# Mutating a nanobody against the acetolactate synthase small subunit

Target, a bacterial acetolactate synthase small subunit: MSPTLHENLRPNKAIIRDAKRPVLRLLVRNHPGVMSHVCGLFARRAFNMEAILCLPVEDGEKSVILLLVDEDERLEQVIRQLEKLEDVLDITQEEDGHEAFEAMAEYLAAR

Starting nanobody, numbered sequentially along the chain: DVQLQASGGGSVQAGGSLRLSCVASQNISNKPFLGWYRQVPGSQRERVALIVFGIPRYAGSVEGRFTISRDNAKNSIYLQMNNLKPEDSAVYYCRASLAEDYWGQGTQVTVSS

Predicted starting complex, target first:
């Protein structure tokens, strides 16, 4: 008998909690192309993103994107390239960003 | 721009209770990160309790003793602190975040043996 889909879809908390994987916080204009450009920068470098959370903020003209990314020496360069994108308004590292992904993991596990 | 006003600190004996309040100048129901942090002089600020997308999360050292909550009608965040220990002594700061980071001015909690 196979496990239920619920049990097989549980998030991997060890990866989510790994402090070596930084969380980036991007403030962006809420345009469809911005996510494609962000993902493309990471994909071209084989630079894995473990989790992504995107939410509209304020009046909906901007979004915040949280990115859980692998530890990689090229991260600073990728950040500088992301800053050049027209729709990316700000990038910082979010010290407590893992808590957002852990909260979502708990939400999904309880469903 | 959101201003946060923290209050409710004070002195209490070990085993006692305090309730911290943080009142926001604007509606905070759309802020996905709400929380309380604490800092002892000479140390880094540490997370105490958060409401993250409506889900409470606690530091291990306070779990079971502290309860975070909010009241949207009052634009307020609360921290109920029970069974206080001397190591809980610190300045407690409230925070509201995601797009921008807003911090309260802090309220001192002192727990004596």
């Amino acid at each position: 008998m196979s496990p239920t889909l619920h049990e097989n879809l549980r998030p991997n908390k060890a990866i989510i909690r790994d402090a070596k994987r930084p969380v980036l916080r991007l403030l962006v204009r809420n345009h469809p192309g911005v996510m494609s450009h962000v993902c493309g920068l990471f994909a071209r470098r084989a630079f894995n993103m473990e989790a992504i959370l995107c939410l509209p903020v304020e009046d909906g003209e901007k979004s915040v994107i949280l990115l859980l990314v692998d530890e990689d020496e090229r991260l600073e360069q990728v950040i500088r390239q992301l800053e050049k994108l027209e729709d990316v308004l700000d990038i910082t590292q979010e010290e407590d960003g893992h808590e957002a992904f852990e909260a979502m993991a708990e939400y999904l596990a309880a469903r | 721009d959101v201003q946060l006003q923290a209050s409710g600190g004070g002195s209490v004996q070990a085993g006692g209770s305090l309730r911290l309040s943080c009142v926001a100048s604007q509606n905070i129901s759309n802020k996905p990160f709400l929380g309380w942090y604490r800092q002892v002089p000479g140390s880094q600020r540490e997370r105490v309790a958060l409401i993250v997308f409506g889900i409470p999360r606690y530091a291990g050292s306070v779990e079971g003793r502290f309860t975070i909550s909010r009241d949207n009608a009052k634009n307020s965040i609360y921290l109920q602190m029970n069974n206080l220990k001397p190591e809980d002594s610190a300045v407690y700061y409230c925070r509201a975040s995601l797009a921008e980071d807003y911090w309260g001015q802090g309220t001192q909690v002192t727990v004596s043996s």

All structures and outcomes here are computed predictions, not measurements.

## 1. F33T and A99K

The starting nanobody is the current lead. It has no reliably placed complex, so its F33 (CDR1) and A99 (CDR3) have no known partners. The predicted effect of F33T with A99K is reduced target engagement. This mutant cannot be placed either, leaving no contacts to explain the decline.

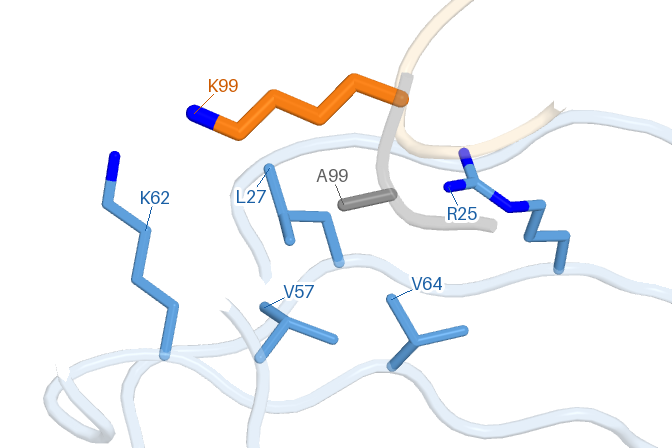
Binder mutation A99K near target R25, L27 and V57, with the old side chain gray, the new one orange and target residues blue. Each close-up shows one of several predicted models, with close polar atoms joined by dashes; a bond that most other predictions lack is treated as absent in the text.

## 2. F33Y and V52Y

Tyrosines replace binder F33 and V52 (CDR2), neither of which has established contacts. Predicted affinity turns out lower. The added bulk and hydroxyl groups bring no definite binding mode, and the cause is unclear.

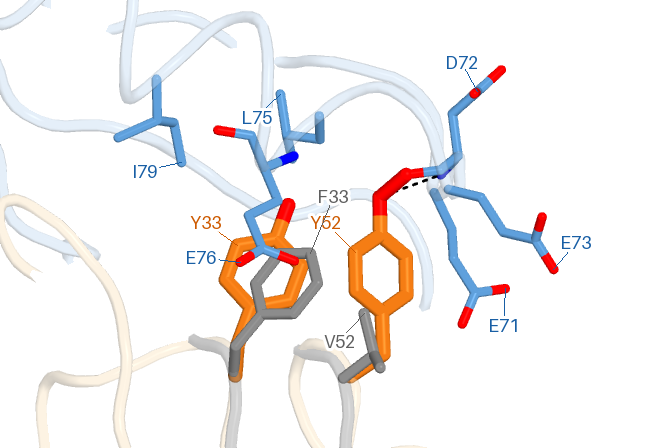
V52Y and F33Y near target E71, D72, L75 and E76, with the old binder laid onto the new pose.

## 3. V52M and R57H

Both mutations fall in CDR2, where the partners of V52 and R57 are unknown. The mutant's modelled binding underperforms the current lead. Its placement is again too uncertain to interpret.

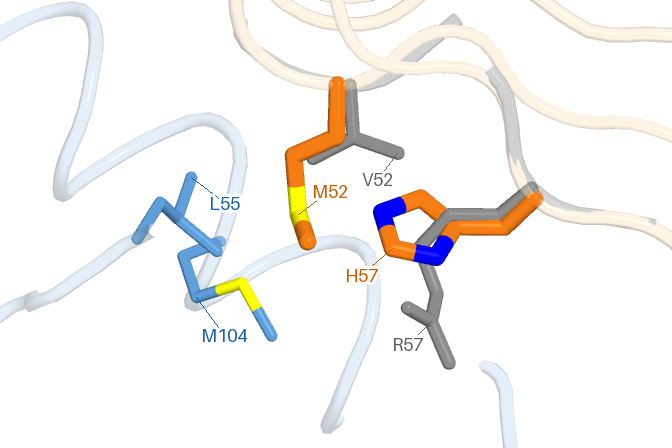
R57H and V52M near target L55 and M104, with the old binder laid onto the new pose.

## 4. R57H and L98I

R57H now accompanies a change at L98 in CDR3, which also lacks assigned contacts. This mutant is predicted to bind worse, and its pose remains unsettled. It shares R57H with the previous mutant, but neither isolates that mutation.

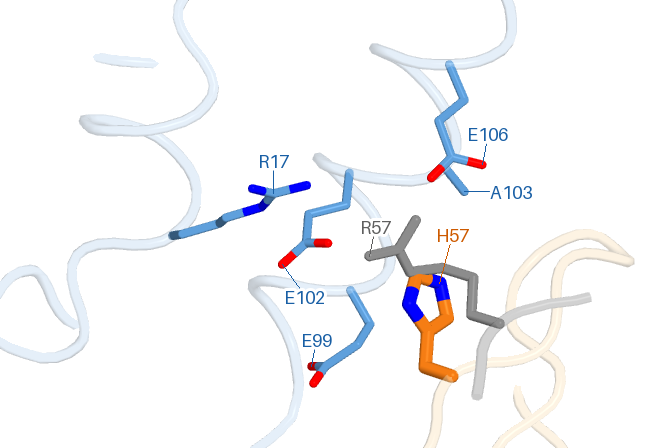
R57H near target E99, E102, A103 and E106.

## 5. L98V

Binder L98, still without known partners, is shortened to valine. Predicted engagement improves, and L98V enters the current lead. A credible complex now appears, in which V98 rests against target V57 and its backbone hydrogen-bonds to target R25. Valine may help the loop settle on this strand surface, although there is no dependable earlier pose for comparison.

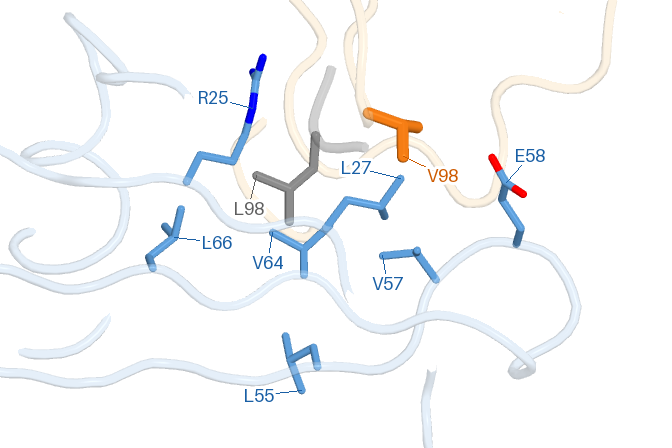
L98V among target R25, L55, V57 and V64.

## 6. L50E and F53S

In CDR2, L50 lies against target D96 and E99, while F53 covers target L53, L55 and A100. Computed affinity following L50E and F53S is far lower, and the lead is unchanged. The defined pose disappears. Either mutation could be responsible, since glutamate would face two acids and serine would leave a hydrophobic patch uncovered.

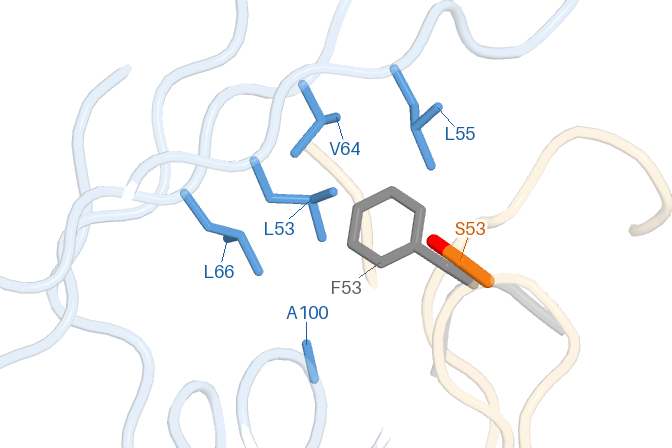
F53S near target L53, L55 and A100, with the mutant laid onto the earlier design's pose.

## 7. P32I and E100Y

Binder P32 (CDR1) touches target V57, and binder E100 (CDR3) has no stable partner. With P32I and E100Y, predicted binding outperforms the current lead, so both are carried forward.

I32 only grazes target L55 and V64, while Y100 settles on target L27. Binder F33 gains target D96 and A100, and binder F53 gains target M104, although binder N30 and K31 lose their bonds to target E58. Extra packing and the removal of an acid near an acidic target may both help, but the two mutations cannot be credited separately.

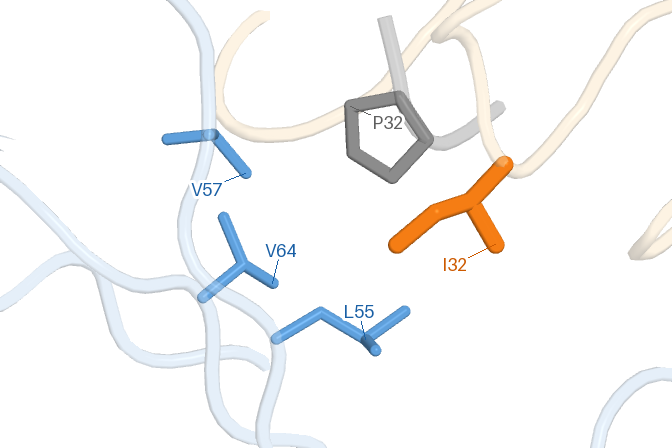
P32I beside target L55, V57 and V64.

## 8. I32E and R57F

Binder I32 makes only those glancing contacts. Binder R57 lies along a target helix, touching A103 and forming salt bridges with E99, E102 and E106. The I32E/R57F mutant is expected to bind far worse and is dropped. No trustworthy pose remains. Removing a positive charge while adding a negative one may be too much for this acidic surface, which need not make either mutation harmful alone.

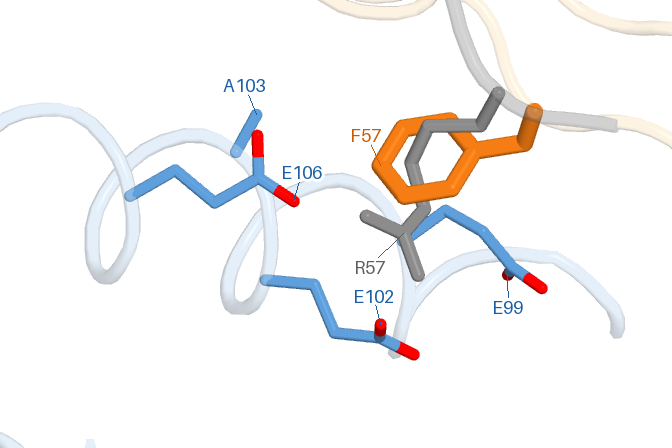
R57F beside target E99, E102, A103 and E106.

## 9. I55K and A99M

Binder I55 (CDR2) contacts target A103 and Y107. Binder A99 touches target L27 and hydrogen-bonds through its backbone to target R25. Together, I55K and A99M reduce predicted engagement, so the lead stands.

K55 gives up Y107 for a salt bridge with target E106. M99 spreads over target L27, V57 and E58 but loses the backbone bond. Methionine may displace the loop, though the contacts do not show which mutation is costly.

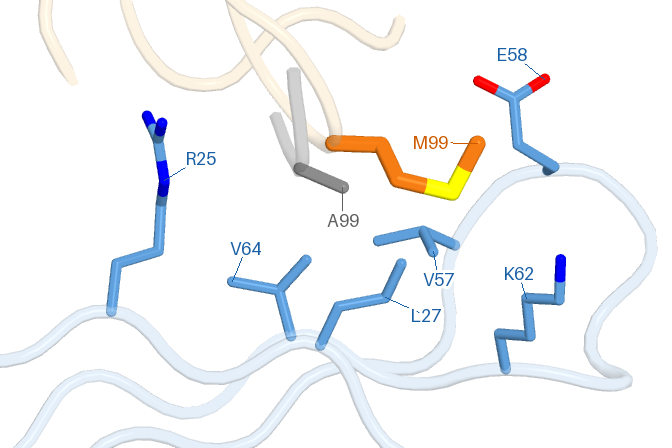
A99M near target R25, L27, V57 and E58.

## 10. F33I and Y100R

Binder F33 sits against target E94, D96 and A100, and binder Y100 against target L27. Predicted affinity after F33I and Y100R turns out far lower, and neither is kept.

I33 just brushes E94 and D96, and R100 finds no lasting partner. Binder L50 also loses target D96, and binder A99 loses its bond to target R25. The two rings probably provide broad packing surfaces that these replacements cannot jointly supply.

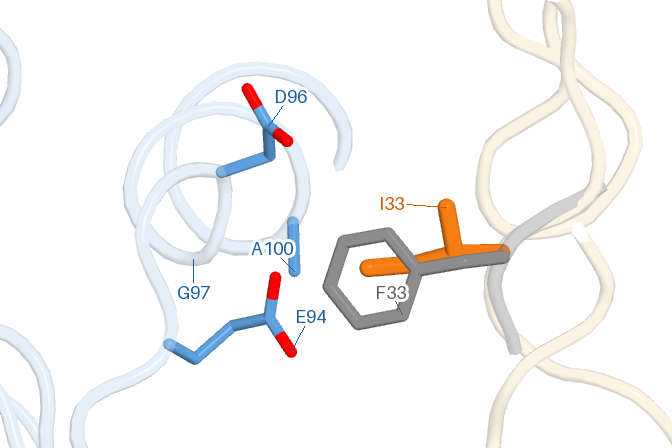
F33I near target E94, D96 and A100.

## 11. I55R and R57F

Binder I55 touches target A103 and Y107, while binder R57 bridges the three helix glutamates. The I55R/R57F mutant's modelled binding surpasses the current lead, which it replaces.

R55 lies on target A103 and forms a salt bridge with target E106. F57 keeps the packing against target E99, E102 and A103, and binder F53 also reaches A103. The salt bridges from position 57 thus appear dispensable here. Unlike mutant 8, this one preserves net charge, which may be why it accommodates the phenylalanine.

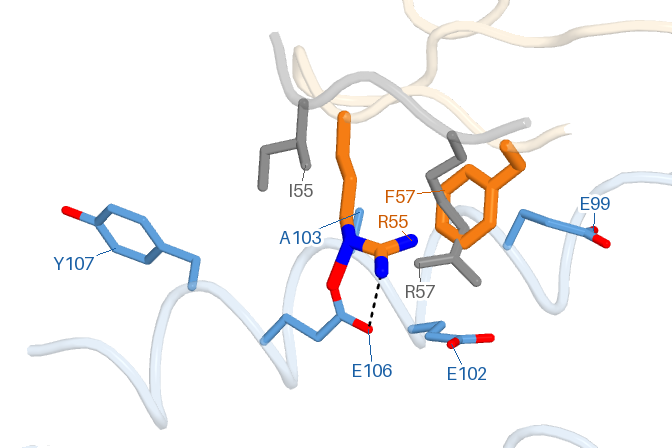
R57F and I55R along target E99, E102, A103, E106 and Y107.

## 12. K31M and I32E

In CDR1, K31 no longer has a regular partner, and I32 skims target L55 and V64. The K31M/I32E mutant is predicted to bind about as well as the current lead and is not adopted.

Neither new side chain holds a contact. Binder F33 gains target L66, and framework R47 shifts its packing from target E99 to E95. Binder F53 loses target A103, and binder R55 loses its salt bridge. These changes may cancel, and glutamate at position 32 is apparently tolerable in this background.

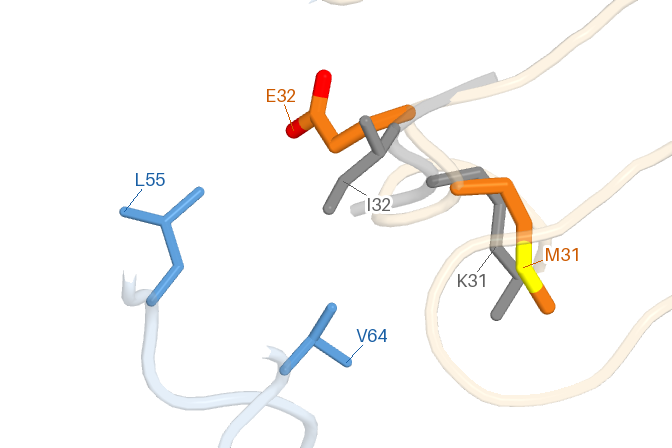
I32E and K31M near target L55 and V64.

## 13. S97A and V98F

In CDR3, S97 hydrogen-bonds to target R25, and V98 contacts target V57 and V64. With S97A and V98F, predicted engagement is comparable to the current lead, which stays.

F98 extends to target L55 and makes a backbone bond to R25, and binder Y100 gains a hydrogen bond to target K62. However, A97 contacts nothing consistently, and the binder loses R55's salt bridge and some packing by R47 and A99. Wider hydrophobic coverage may be offset by these losses.

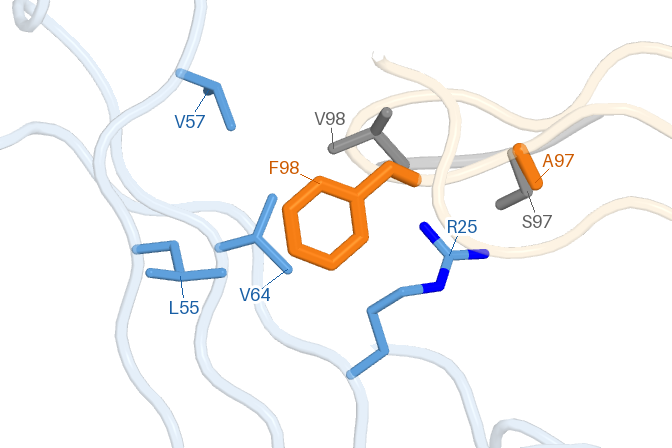
V98F and S97A near target R25, L55, V57 and V64.

## 14. F53L

Binder F53 spans target L53 and L55 on the strands and A100, A103 and M104 on the helix. Computed affinity following F53L is lower, so phenylalanine stays.

Leucine keeps the helix contacts but loses both target leucines, and binder R47 slips off target E99. This single mutation suggests that hydrophobicity is not enough here: the side chain needs the reach to join strands and helix.

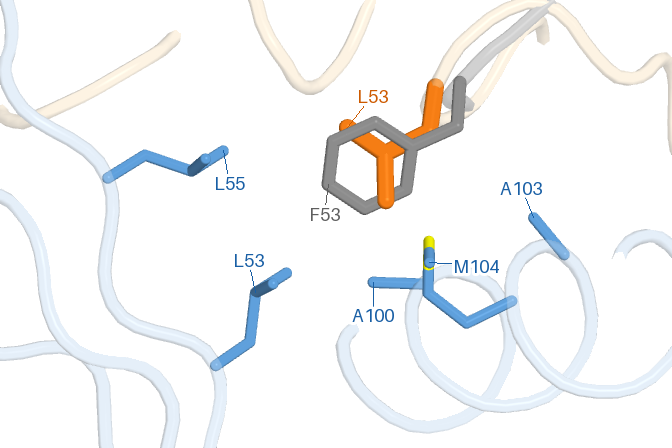
F53L among target L53, L55, A100, A103 and M104.

## 15. L50F and R95S

Binder L50 leans on target D96 and E99. Binder R95 (CDR3) forms salt bridges with target E94 and D96, despite lying near the like-charged target R25. The L50F/R95S mutant's predicted binding falls far short of the current lead, and it is discarded. It has no well-defined placement. Lost charge pairing is a plausible cause, as is crowding at position 50.

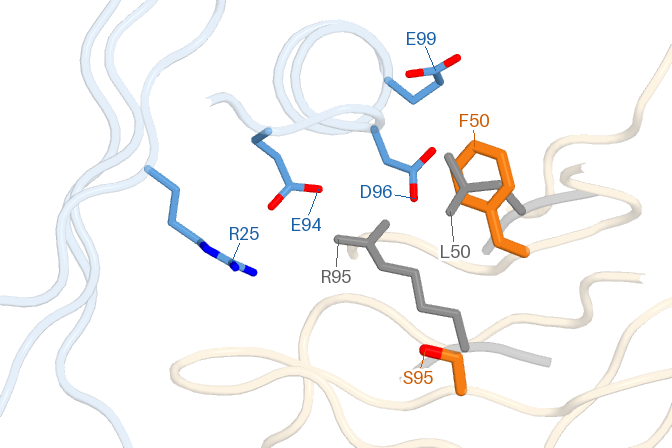
L50F and R95S near target R25, E94, D96 and E99.

## 16. I32E and V98F

Binder I32 lightly touches target L55 and V64, and binder V98 rests on target V57 and V64. The I32E/V98F mutant is expected to bind better and becomes the current lead.

E32 has no persistent contact, while F98 covers all three hydrophobic residues. Binder F33 gains target L66, and binder R47 leaves its packing on target E99 to lie against E95 and hydrogen-bond to its backbone. Binder F53 loses target A103, and binder A99 loses its bond to target R25.

Each mutation was previously part of a neutral pair. The ring may take over the patch that I32 vacates, and keeping S97 may also matter, but no mutant separates these effects.

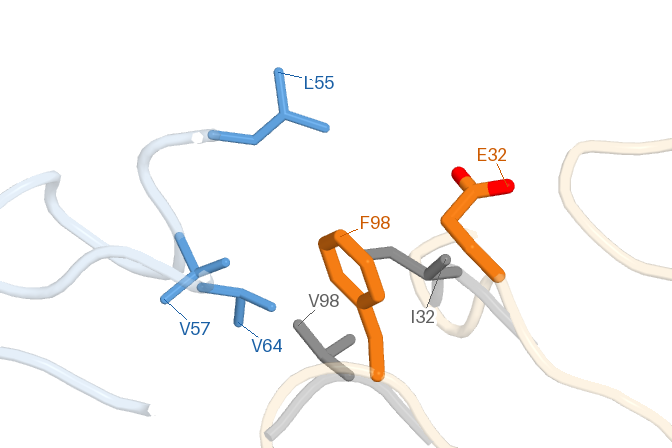
V98F and I32E near target L55, V57 and V64.

## 17. K31M and P56L

Neither binder K31 (CDR1) nor P56 (CDR2) is in regular contact with the target. K31M with P56L leaves predicted engagement about the same, and the lead is retained.

Both replacements also stay out of contact, which probably explains the result. Binder A99 regains its bond to target R25 as binder S97 loses its own, and binder D101 moves away from the like-charged target E94.

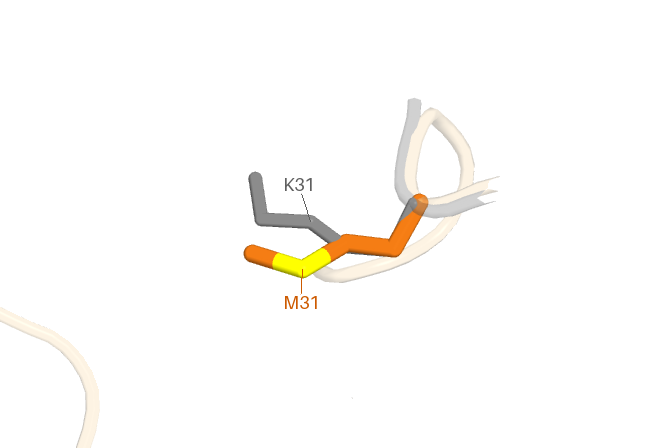
K31M, with no target residue close enough to be drawn.

## What the target wants

The best design is mutant 16, which differs from the start by I32E, I55R, R57F, V98F and E100Y. It has a confidently modelled interface and is predicted to bind far better than the starting nanobody.

Final sequence: DVQLQASGGGSVQAGGSLRLSCVASQNISNKEFLGWYRQVPGSQRERVALIVFGRPFYAGSVEGRFTISRDNAKNSIYLQMNNLKPEDSAVYYCRASFAYDYWGQGTQVTVSS

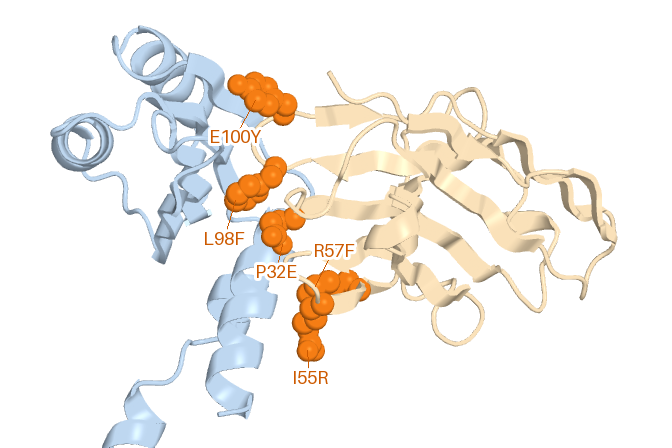
The final complex, with the target pale blue, the binder pale orange and side chains that differ from the start as orange spheres.

The predictions favor aromatic side chains over the target's hydrophobic strands and adjoining helix. The clearest case is binder F53, which spans target L53, L55, A100 and M104. Binder F33 reaches target L66 and A100, F98 covers target L55, V57 and V64, and Y100 lies on target L27 while hydrogen-bonding to target K62.

Facing the target's acidic stretch of E94, E95, D96 and E99, the favored design keeps arginines at 45, 47 and 95, a hydrogen bond from Y37, and aliphatic packing from L50 and V52. Along the helix, binder R55 and F57 work as a pair. Target R25 is met by the hydroxyl of binder S97 and the carboxylate of binder D101.

The predictions argue against shrinking binder F53 and, less directly because those mutations came in pairs, against replacing L50, R95 or the rings at 33 and 100. They also caution against removing R57 while adding an acid with no compensating positive charge. Binder positions 31 and 56 offer little with the substitutions tried.